A tryptophan, the largest of the side chains, sat on a helix of the target, a phage transcriptional regulator of the RinA family (the sequence may be a single domain). Hydrophobic and charged residues around it completed the site addressed by the binder, a nanobody.

Target sequence: MQAEEIMEKKIASAMEVCKKYNRIKADGKKAEAVWKYNLDMAADAKYPKETEMYEEYADKALAGFKASIKWLKIVDRAMRMVLPYEAEQVLIQHFVEGKPLKSIRGGRNQYMSRTTATKYKKIGIQKLADNISSVEADLKKLEETLENSL

Starting nanobody: QVQLVESGGGLVQPGGSLRLSCAASGFYVSNYLMGWFRQDPGKEREFVAALSPVDDSTAYADSVKGRFTISRDNAKNTLYLQMNNPKPEDTAVYYCARSTEWGLDLTVSEVDYWGQGTQVTVSS

In silico complex, binder last:
Amino acid sequence: MQAEEIMEKKIASAMEVCKKYNRIKADGKKAEAVWKYNLDMAADAKYPKETEMYEEYADKALAGFKASIKWLKIVDRAMRMVLPYEAEQVLIQHFVEGKPLKSIRGGRNQYMSRTTATKYKKIGIQKLADNISSVEADLKKLEETLENSL
Amino acid sequence: QVQLVESGGGLVQPGGSLRLSCAASGFYVSNYLMGWFRQDPGKEREFVAALSPVDDSTAYADSVKGRFTISRDNAKNTLYLQMNNPKPEDTAVYYCARSTEWGLDLTVSEVDYWGQGTQVTVSS
Repeated sequence: MQAEEIMEKKIASAMEVCKKYNRIKADGKKAEAVWKYNLDMAADAKYPKETEMYEEYADKALAGFKASIKWLKIVDRAMRMVLPYEAEQVLIQHFVEGKPLKSIRGGRNQYMSRTTATKYKKIGIQKLADNISSVEADLKKLEETLENSL
Repeated sequence: QVQLVESGGGLVQPGGSLRLSCAASGFYVSNYLMGWFRQDPGKEREFVAALSPVDDSTAYADSVKGRFTISRDNAKNTLYLQMNNPKPEDTAVYYCARSTEWGLDLTVSEVDYWGQGTQVTVSS
């Protein structure tokens, strides 16, 4: 595989990480709710086999919640390492906070033009790809754990 | 039936070490916020340590930080308190505690099951 194709795949993977950020966060909250629900059910269960079943379901859901927390911590750190500051801010404000590109604020809390925000989005994703390249397998494993818990 | 059974208490000399165990049955320790409290006669139970089920983070009372370590063994379904360099003021009955909350600022009102306690006495 040529070096250009490898880099293009890493950039595409980083874009997918950005796009799924809030879904991972929401799925983590669902896993937390499933964990708590099953603990409540275990407390109300009449029979030891039912209690054990709910404890096992709670254990699986908790694993998903933990995976979501770790995934978010890894990605948050990787985004915070992005330079320049404007590129970091476009990633956070657009993908994490959900702001449209026309609403992104840069230094001194001033709006960027859409053209400038689009430029820094591209730079931000390229830098993010570099920052997560060594942990892409870890991120995928955490995603699978979360998906399997739900 | 939820049960918490503490063991490992006894007499220890200052500067020594002691490990308390809490064998749990009827639930998985890994699913719950687990903690240790202690109590002097005539006083309320005092927080010692907590271990989060979510991220395995820990919290300690200031009086025991750096000396005590909370941990668990999921295969044995057992919670531990490692007491290094104990002091005479650590003399108390130590209680294992479970909570369905998960924040590390565990209070007595948040505990839903207690063990029977194990006496630790630190000689002078």

All structures and outcomes were computed, so they forecast binding and do not measure it. Numbering runs sequentially along each chain, without an antibody scheme. Each variant was made from, and compared with, the best design so far, called the parent.

The first swap was Pro53 to Trp, in the binder's CDR2, where the proline lay against the target's Trp35. Once it was introduced, the nanobody became a much weaker binder in the prediction. No reliable complex emerged, perhaps because the indole was too large for the space.

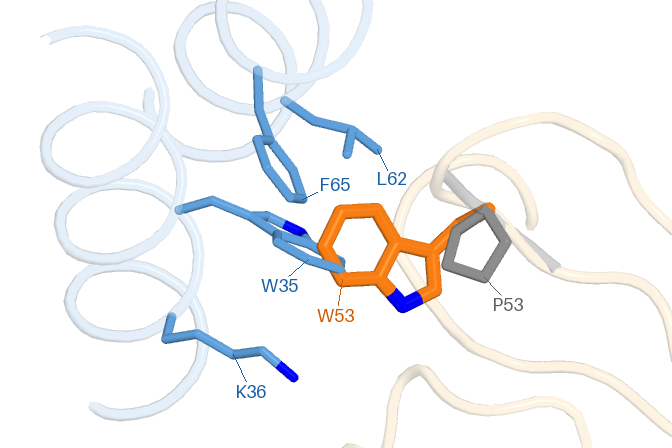
Pro53 to Trp, overlaid on the parent's pose near Trp35 and Leu62, with the old side chain gray, the new one orange and target residues blue. Here and below, any dashes link polar atoms that lie close in one sampled model; the description keeps to bonds found in a majority of the models.

Pro53 to Arg was next paired with Tyr32 to Trp. That CDR1 tyrosine touched the target's Leu39 and hydrogen-bonded to its Glu55. The pair likely made a far poorer binder than the parent. It could not be placed with confidence, and either enlarged side chain might have been responsible.

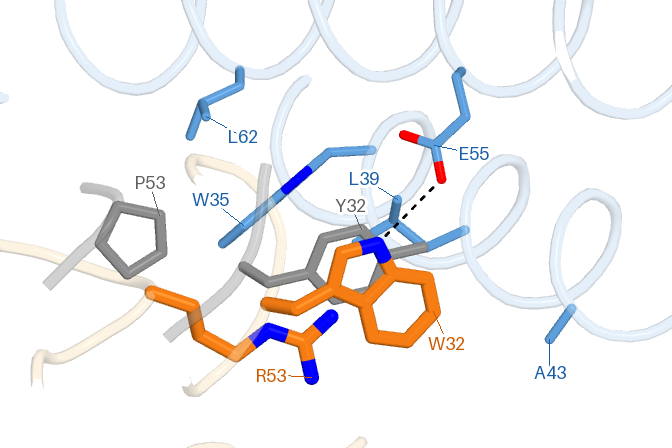
Tyr32 to Trp and Pro53 to Arg, with the target's Trp35, Leu39 and Glu55.

Another variant combined Tyr28 to Thr in CDR1 with Glu101 to Gly in CDR3. The tyrosine rested on the target's Glu55 and bonded to it through the backbone, while the glutamate only grazed the target's Lys36. Together they pushed predicted binding sharply downward. The pose became uncertain, and the two effects could not be separated.

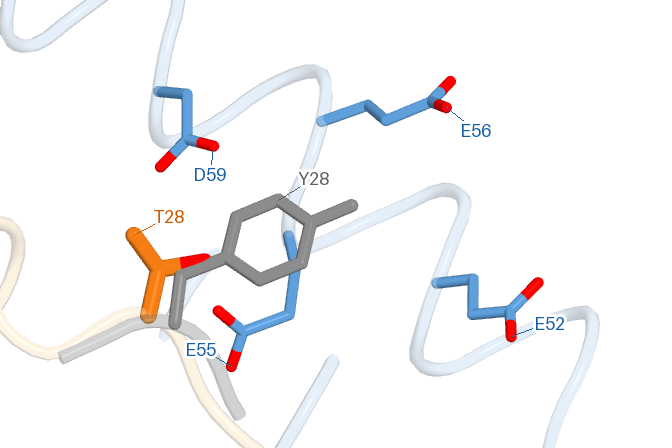
Tyr28 to Thr, with the target's Glu55 and Asp59.

Tyr28 to Arg was then joined by Asn31 to Tyr. Also in CDR1, the asparagine touched the target's Leu39, Ala58 and Asp59 and made hydrogen bonds involving its Trp35, Glu55 and Asp59. Under these swaps, predicted affinity fell steeply. No dependable pose remained, plausibly because a ring could not fit that polar network, although the arginine may have contributed.

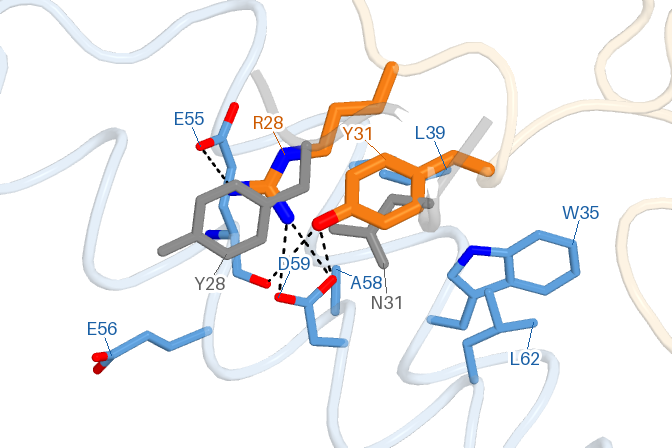
Asn31 to Tyr and Tyr28 to Arg, with the target's Trp35, Glu55 and Asp59.

Pro53 to Gly removed the ring that met the target's Trp35. With glycine in place, the modelled binder became far weaker and had no settled pose. Since shrinking the residue hurt as enlarging it had, proline's compact shape and rigidity probably both mattered.

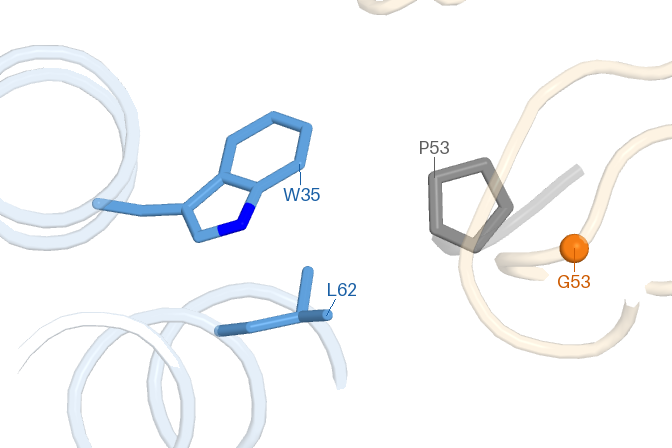
Pro53 to Gly, with the target's Trp35 and Leu62.

Tyr28 to Leu put an aliphatic side chain where the ring lay on the target's Glu55. This binder was likely on par with the parent. Leucine kept the backbone bond and packed against the target's Glu55 and Asp59, so aromaticity seemed dispensable. The binder's Ser30 gained a hydrogen bond to Asp59, while its Trp102 lost contact with the target's Glu32 and Phe65. The swap was not retained.

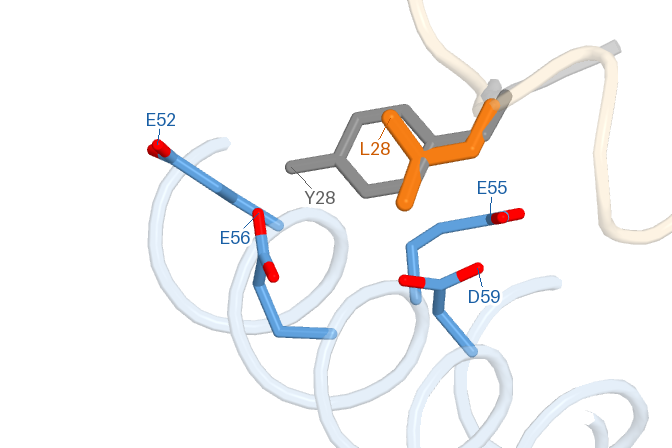
Tyr28 to Leu, with the target's Glu55 and Asp59.

Tyr32 to Lys replaced the phenol that touched the target's Leu39 and Glu55. It drove computed binding far downward, leaving no credible pose. Evidently a positive charge near Glu55 did not by itself make up for the tyrosine.

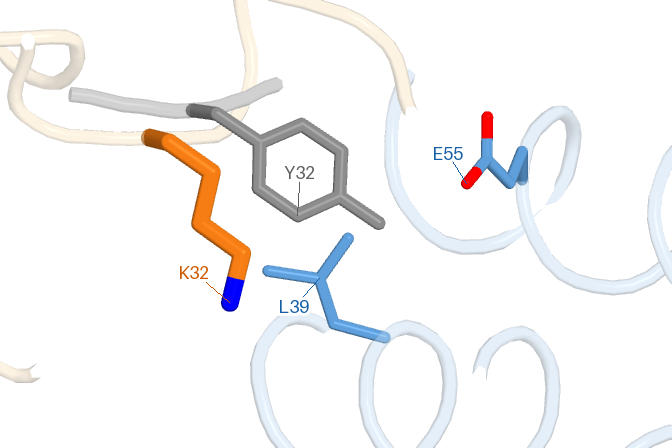
Tyr32 to Lys, with the target's Leu39 and Glu55.

Val54 to Tyr enlarged a CDR2 residue nestled against the target's Trp35 and Phe65. Under this swap, expected affinity dropped greatly. The complex was no longer well defined, suggesting little room beside those aromatic rings.

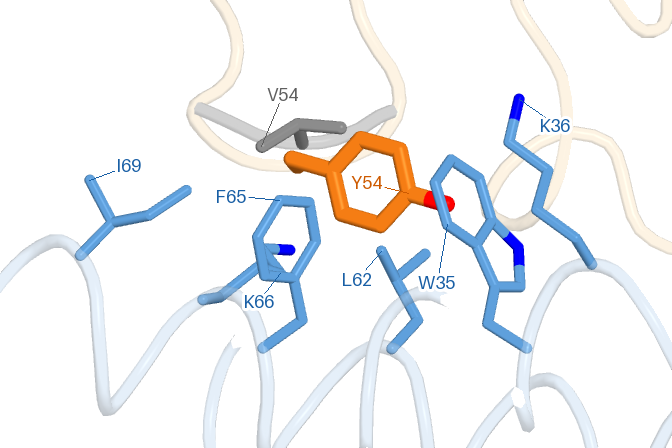
Val54 to Tyr, overlaid on the parent's pose near Trp35 and Phe65.

Val54 to His put a smaller, polar ring at the same contact. Once it was introduced, the predicted binder was again much weaker, with no trustworthy pose. The patch appeared to prefer a compact, nonpolar partner.

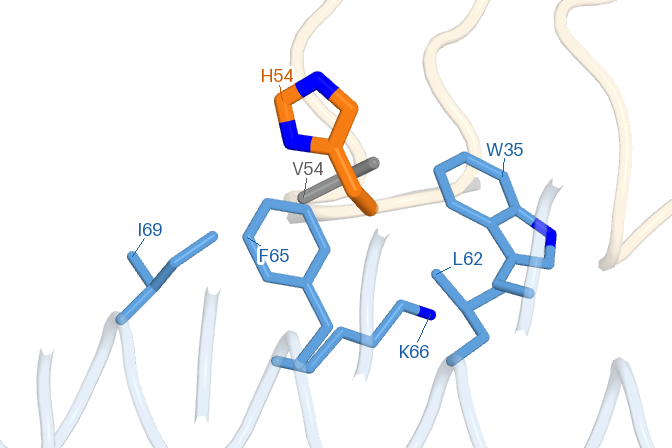
Val54 to His, with the target's Trp35 and Phe65.

Tyr28 to Thr was then made alone, shortening the side chain that covered the target's Glu55. The result was likely a far poorer binder than the parent, and its placement was unresolved. Threonine may have lacked the reach that let tyrosine and leucine support this pose.

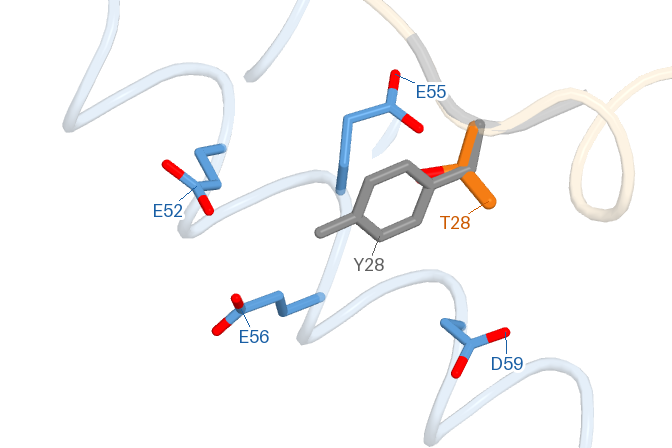
Tyr28 to Thr, overlaid on the parent's pose near Glu55 and Asp59.

Asn31 to Thr altered the residue bonded to the target's Trp35, Glu55 and Asp59. It sent predicted binding steeply downward, and no convincing complex formed. A hydroxyl on a branched side chain presumably could not reproduce the amide's hydrogen bonds.

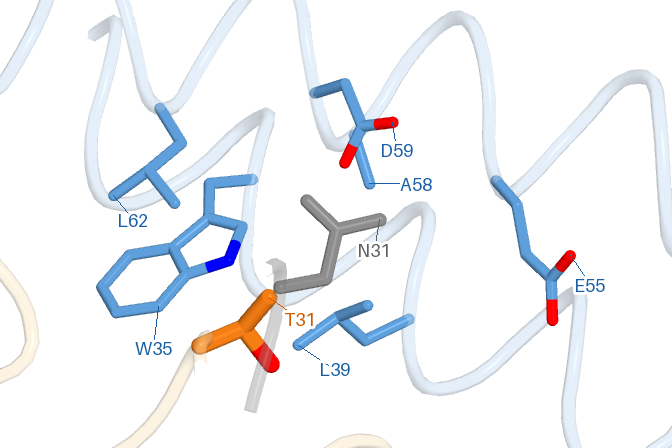
Asn31 to Thr, with the target's Trp35, Glu55 and Asp59.

Asn31 to Phe placed a nonpolar ring in that same network. Under it, modelled affinity declined heavily and the pose was indeterminate. Every replacement here had removed the amide, which pointed to a need for its particular size and bonding geometry.

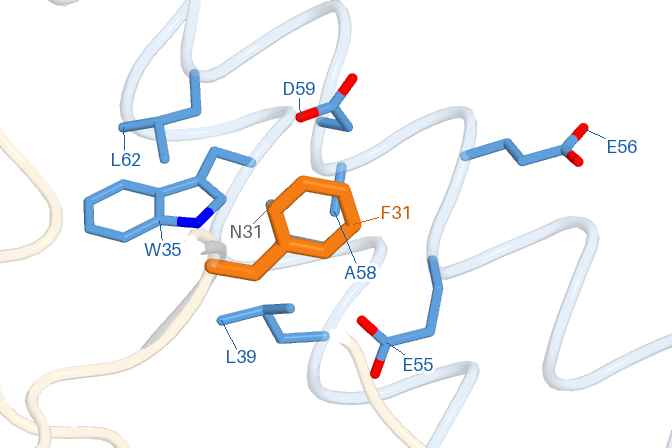
Asn31 to Phe, overlaid on the parent's pose near Trp35, Glu55 and Asp59.

Tyr32 to Ser came with Asp56 to Ser. The tyrosine touched the target's Leu39 and Glu55, whereas the CDR2 aspartate had no lasting contact. With both introduced, the binder was predicted to be far weaker and could not be positioned reliably. Serine was probably too short to reach Glu55, though neither swap was tested alone.

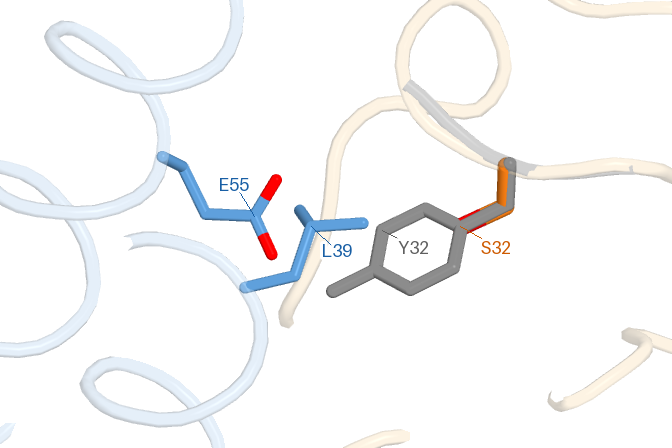
Tyr32 to Ser, overlaid on the parent's pose near Leu39 and Glu55.

Glu101 to Arg reversed the charge of the CDR3 residue that brushed the target's Lys36. This was likely a better binder, and it became the parent. The arginine made no persistent contact, and the binder's Trp102 lost its hydrogen bond to the target's Glu32, so contacts did not explain the gain. A better charge match to the site's acidic residues was one possibility.

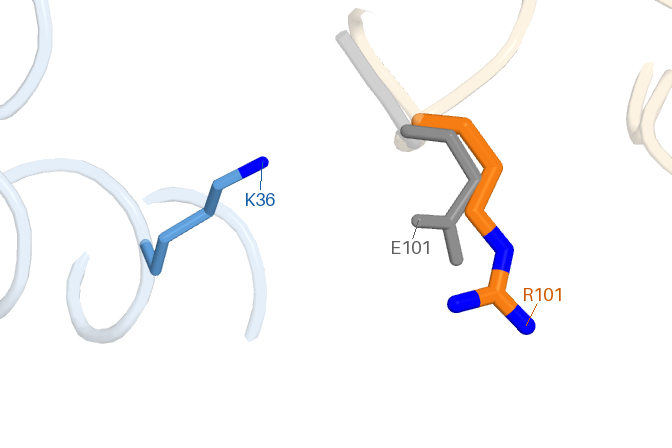
Glu101 to Arg, with the target's Lys36.

On that background, Tyr32 to Arg was combined with Gly103 to Arg. The tyrosine had met the target's Leu39 and Glu55, and the CDR3 glycine had no steady partner. The pair pushed predicted binding upward and was carried forward. Arg32 formed a salt bridge with Glu55, while Arg103 found no stable contact. The pose also shifted: the binder's Tyr28 left Glu55, and its Asn31 lost the backbone bond to the target's Trp35. The binder's Pro53 now reached the target's Leu62, and both Pro53 and Ser30 made backbone hydrogen bonds to the target's Lys66. Arginine's broad guanidinium may have suited Glu55 better than lysine's amine, but the parent differed and two swaps came together, so credit could not be assigned.

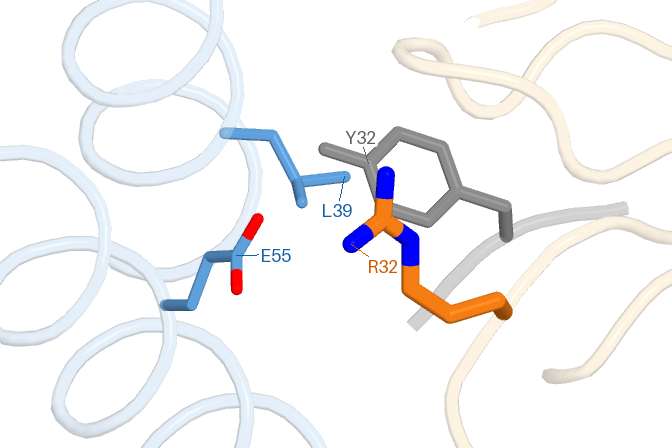
Tyr32 to Arg, with the target's Leu39 and Glu55.

Ser30 to Val was next paired with Pro53 to Gly. Both old residues bonded to the target's Lys66 through the backbone, and the proline also lay on its Trp35 and Leu62. Under these swaps, computed affinity went down sharply. The backbone bonds survived and the binder's Asn31 reached Leu62, but the proline's packing was gone. That loss was the likely cause, given the earlier glycine variant, although valine could have added to it.

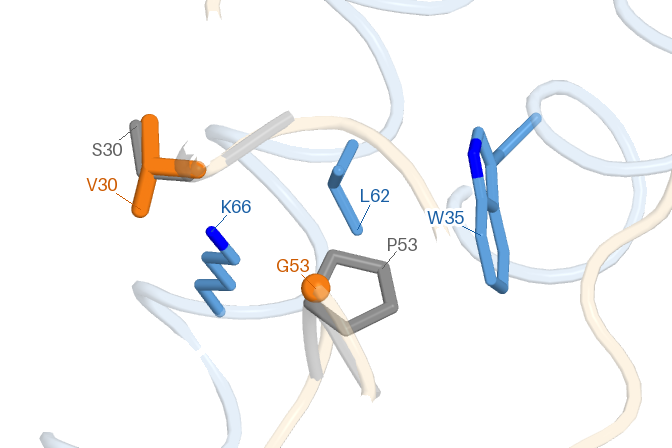
Pro53 to Gly and Ser30 to Val, with the target's Trp35, Leu62 and Lys66.

Ser57 to Asp in CDR2 and Val108 to Thr in CDR3 changed residues with no regular target contact. Once they were introduced, the predicted binder was neither tighter nor weaker, and the parent stood. Both new side chains stayed off the interface. The binder's Asp55 gained a salt bridge to the target's Lys73, without evident benefit.

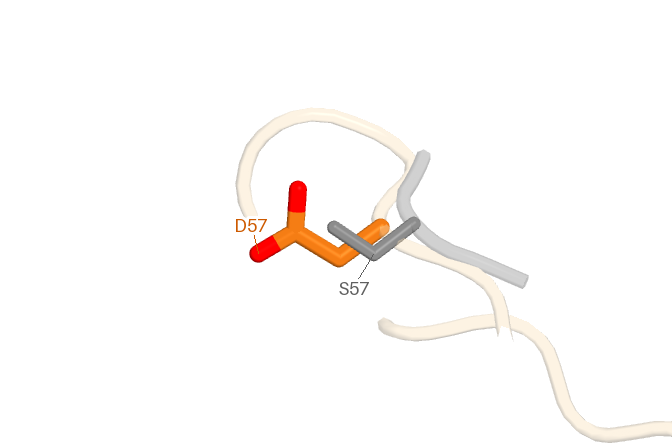
Ser57 to Asp, with no target residue near enough to draw.

Ser57 to Asp was also combined with Tyr28 to Thr, neither position holding a contact in this parent. The variant was likely on par with the parent and was not kept. The same bridge to the target's Lys73 appeared, and neither new residue engaged the target. Threonine, so costly before, was probably tolerated because the shifted pose no longer relied on Tyr28.

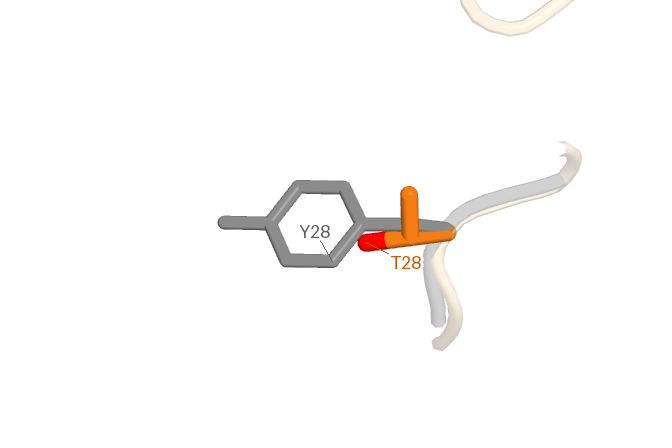
Tyr28 to Thr, with no target residue near enough to draw.

The best design overall carried Glu101 to Arg, Tyr32 to Arg and Gly103 to Arg. It was predicted to bind far better than the start, with moderate confidence in its interface.

Final nanobody: QVQLVESGGGLVQPGGSLRLSCAASGFYVSNRLMGWFRQDPGKEREFVAALSPVDDSTAYADSVKGRFTISRDNAKNTLYLQMNNPKPEDTAVYYCARSTRWRLDLTVSEVDYWGQGTQVTVSS

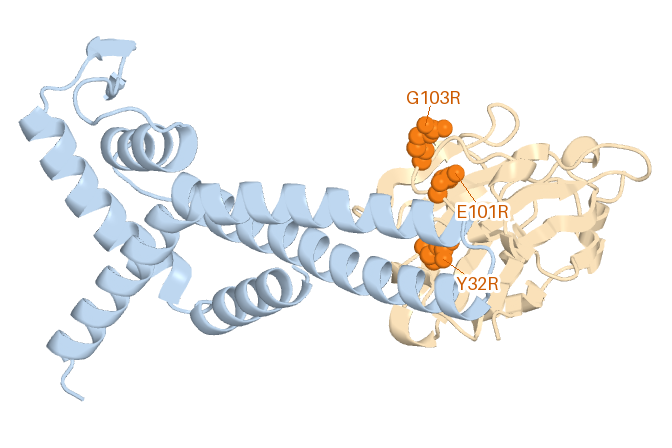
The final complex, with the target pale blue, the binder pale orange and the changed side chains as orange spheres.

The predictions favored compact, nonpolar side chains against the target's aromatic patch, with the binder's Pro53 on Trp35 and Leu62 and its Val54 on Trp35 and Phe65. The binder's Trp102 added a broad surface across the target's Trp35, Lys36, Leu39 and Asp40. They also favored arginines facing the acidic residues: in the final model, the binder's Arg32 and Arg98 paired with the target's Glu55, and its Arg101 now paired with Asp40. Backbone bonds from binder positions 30 and 53 held the target's Lys66, and the binder's small, polar Asn31 lay against Asp59.

The predictions argued against rings at binder position 54, any tested replacement of Pro53 and, at least in the starting pose, replacing Asn31 or putting lysine at position 32. Position 28 appeared to need a sizeable side chain only while it touched the target's Glu55, so its tolerance depended on the pose.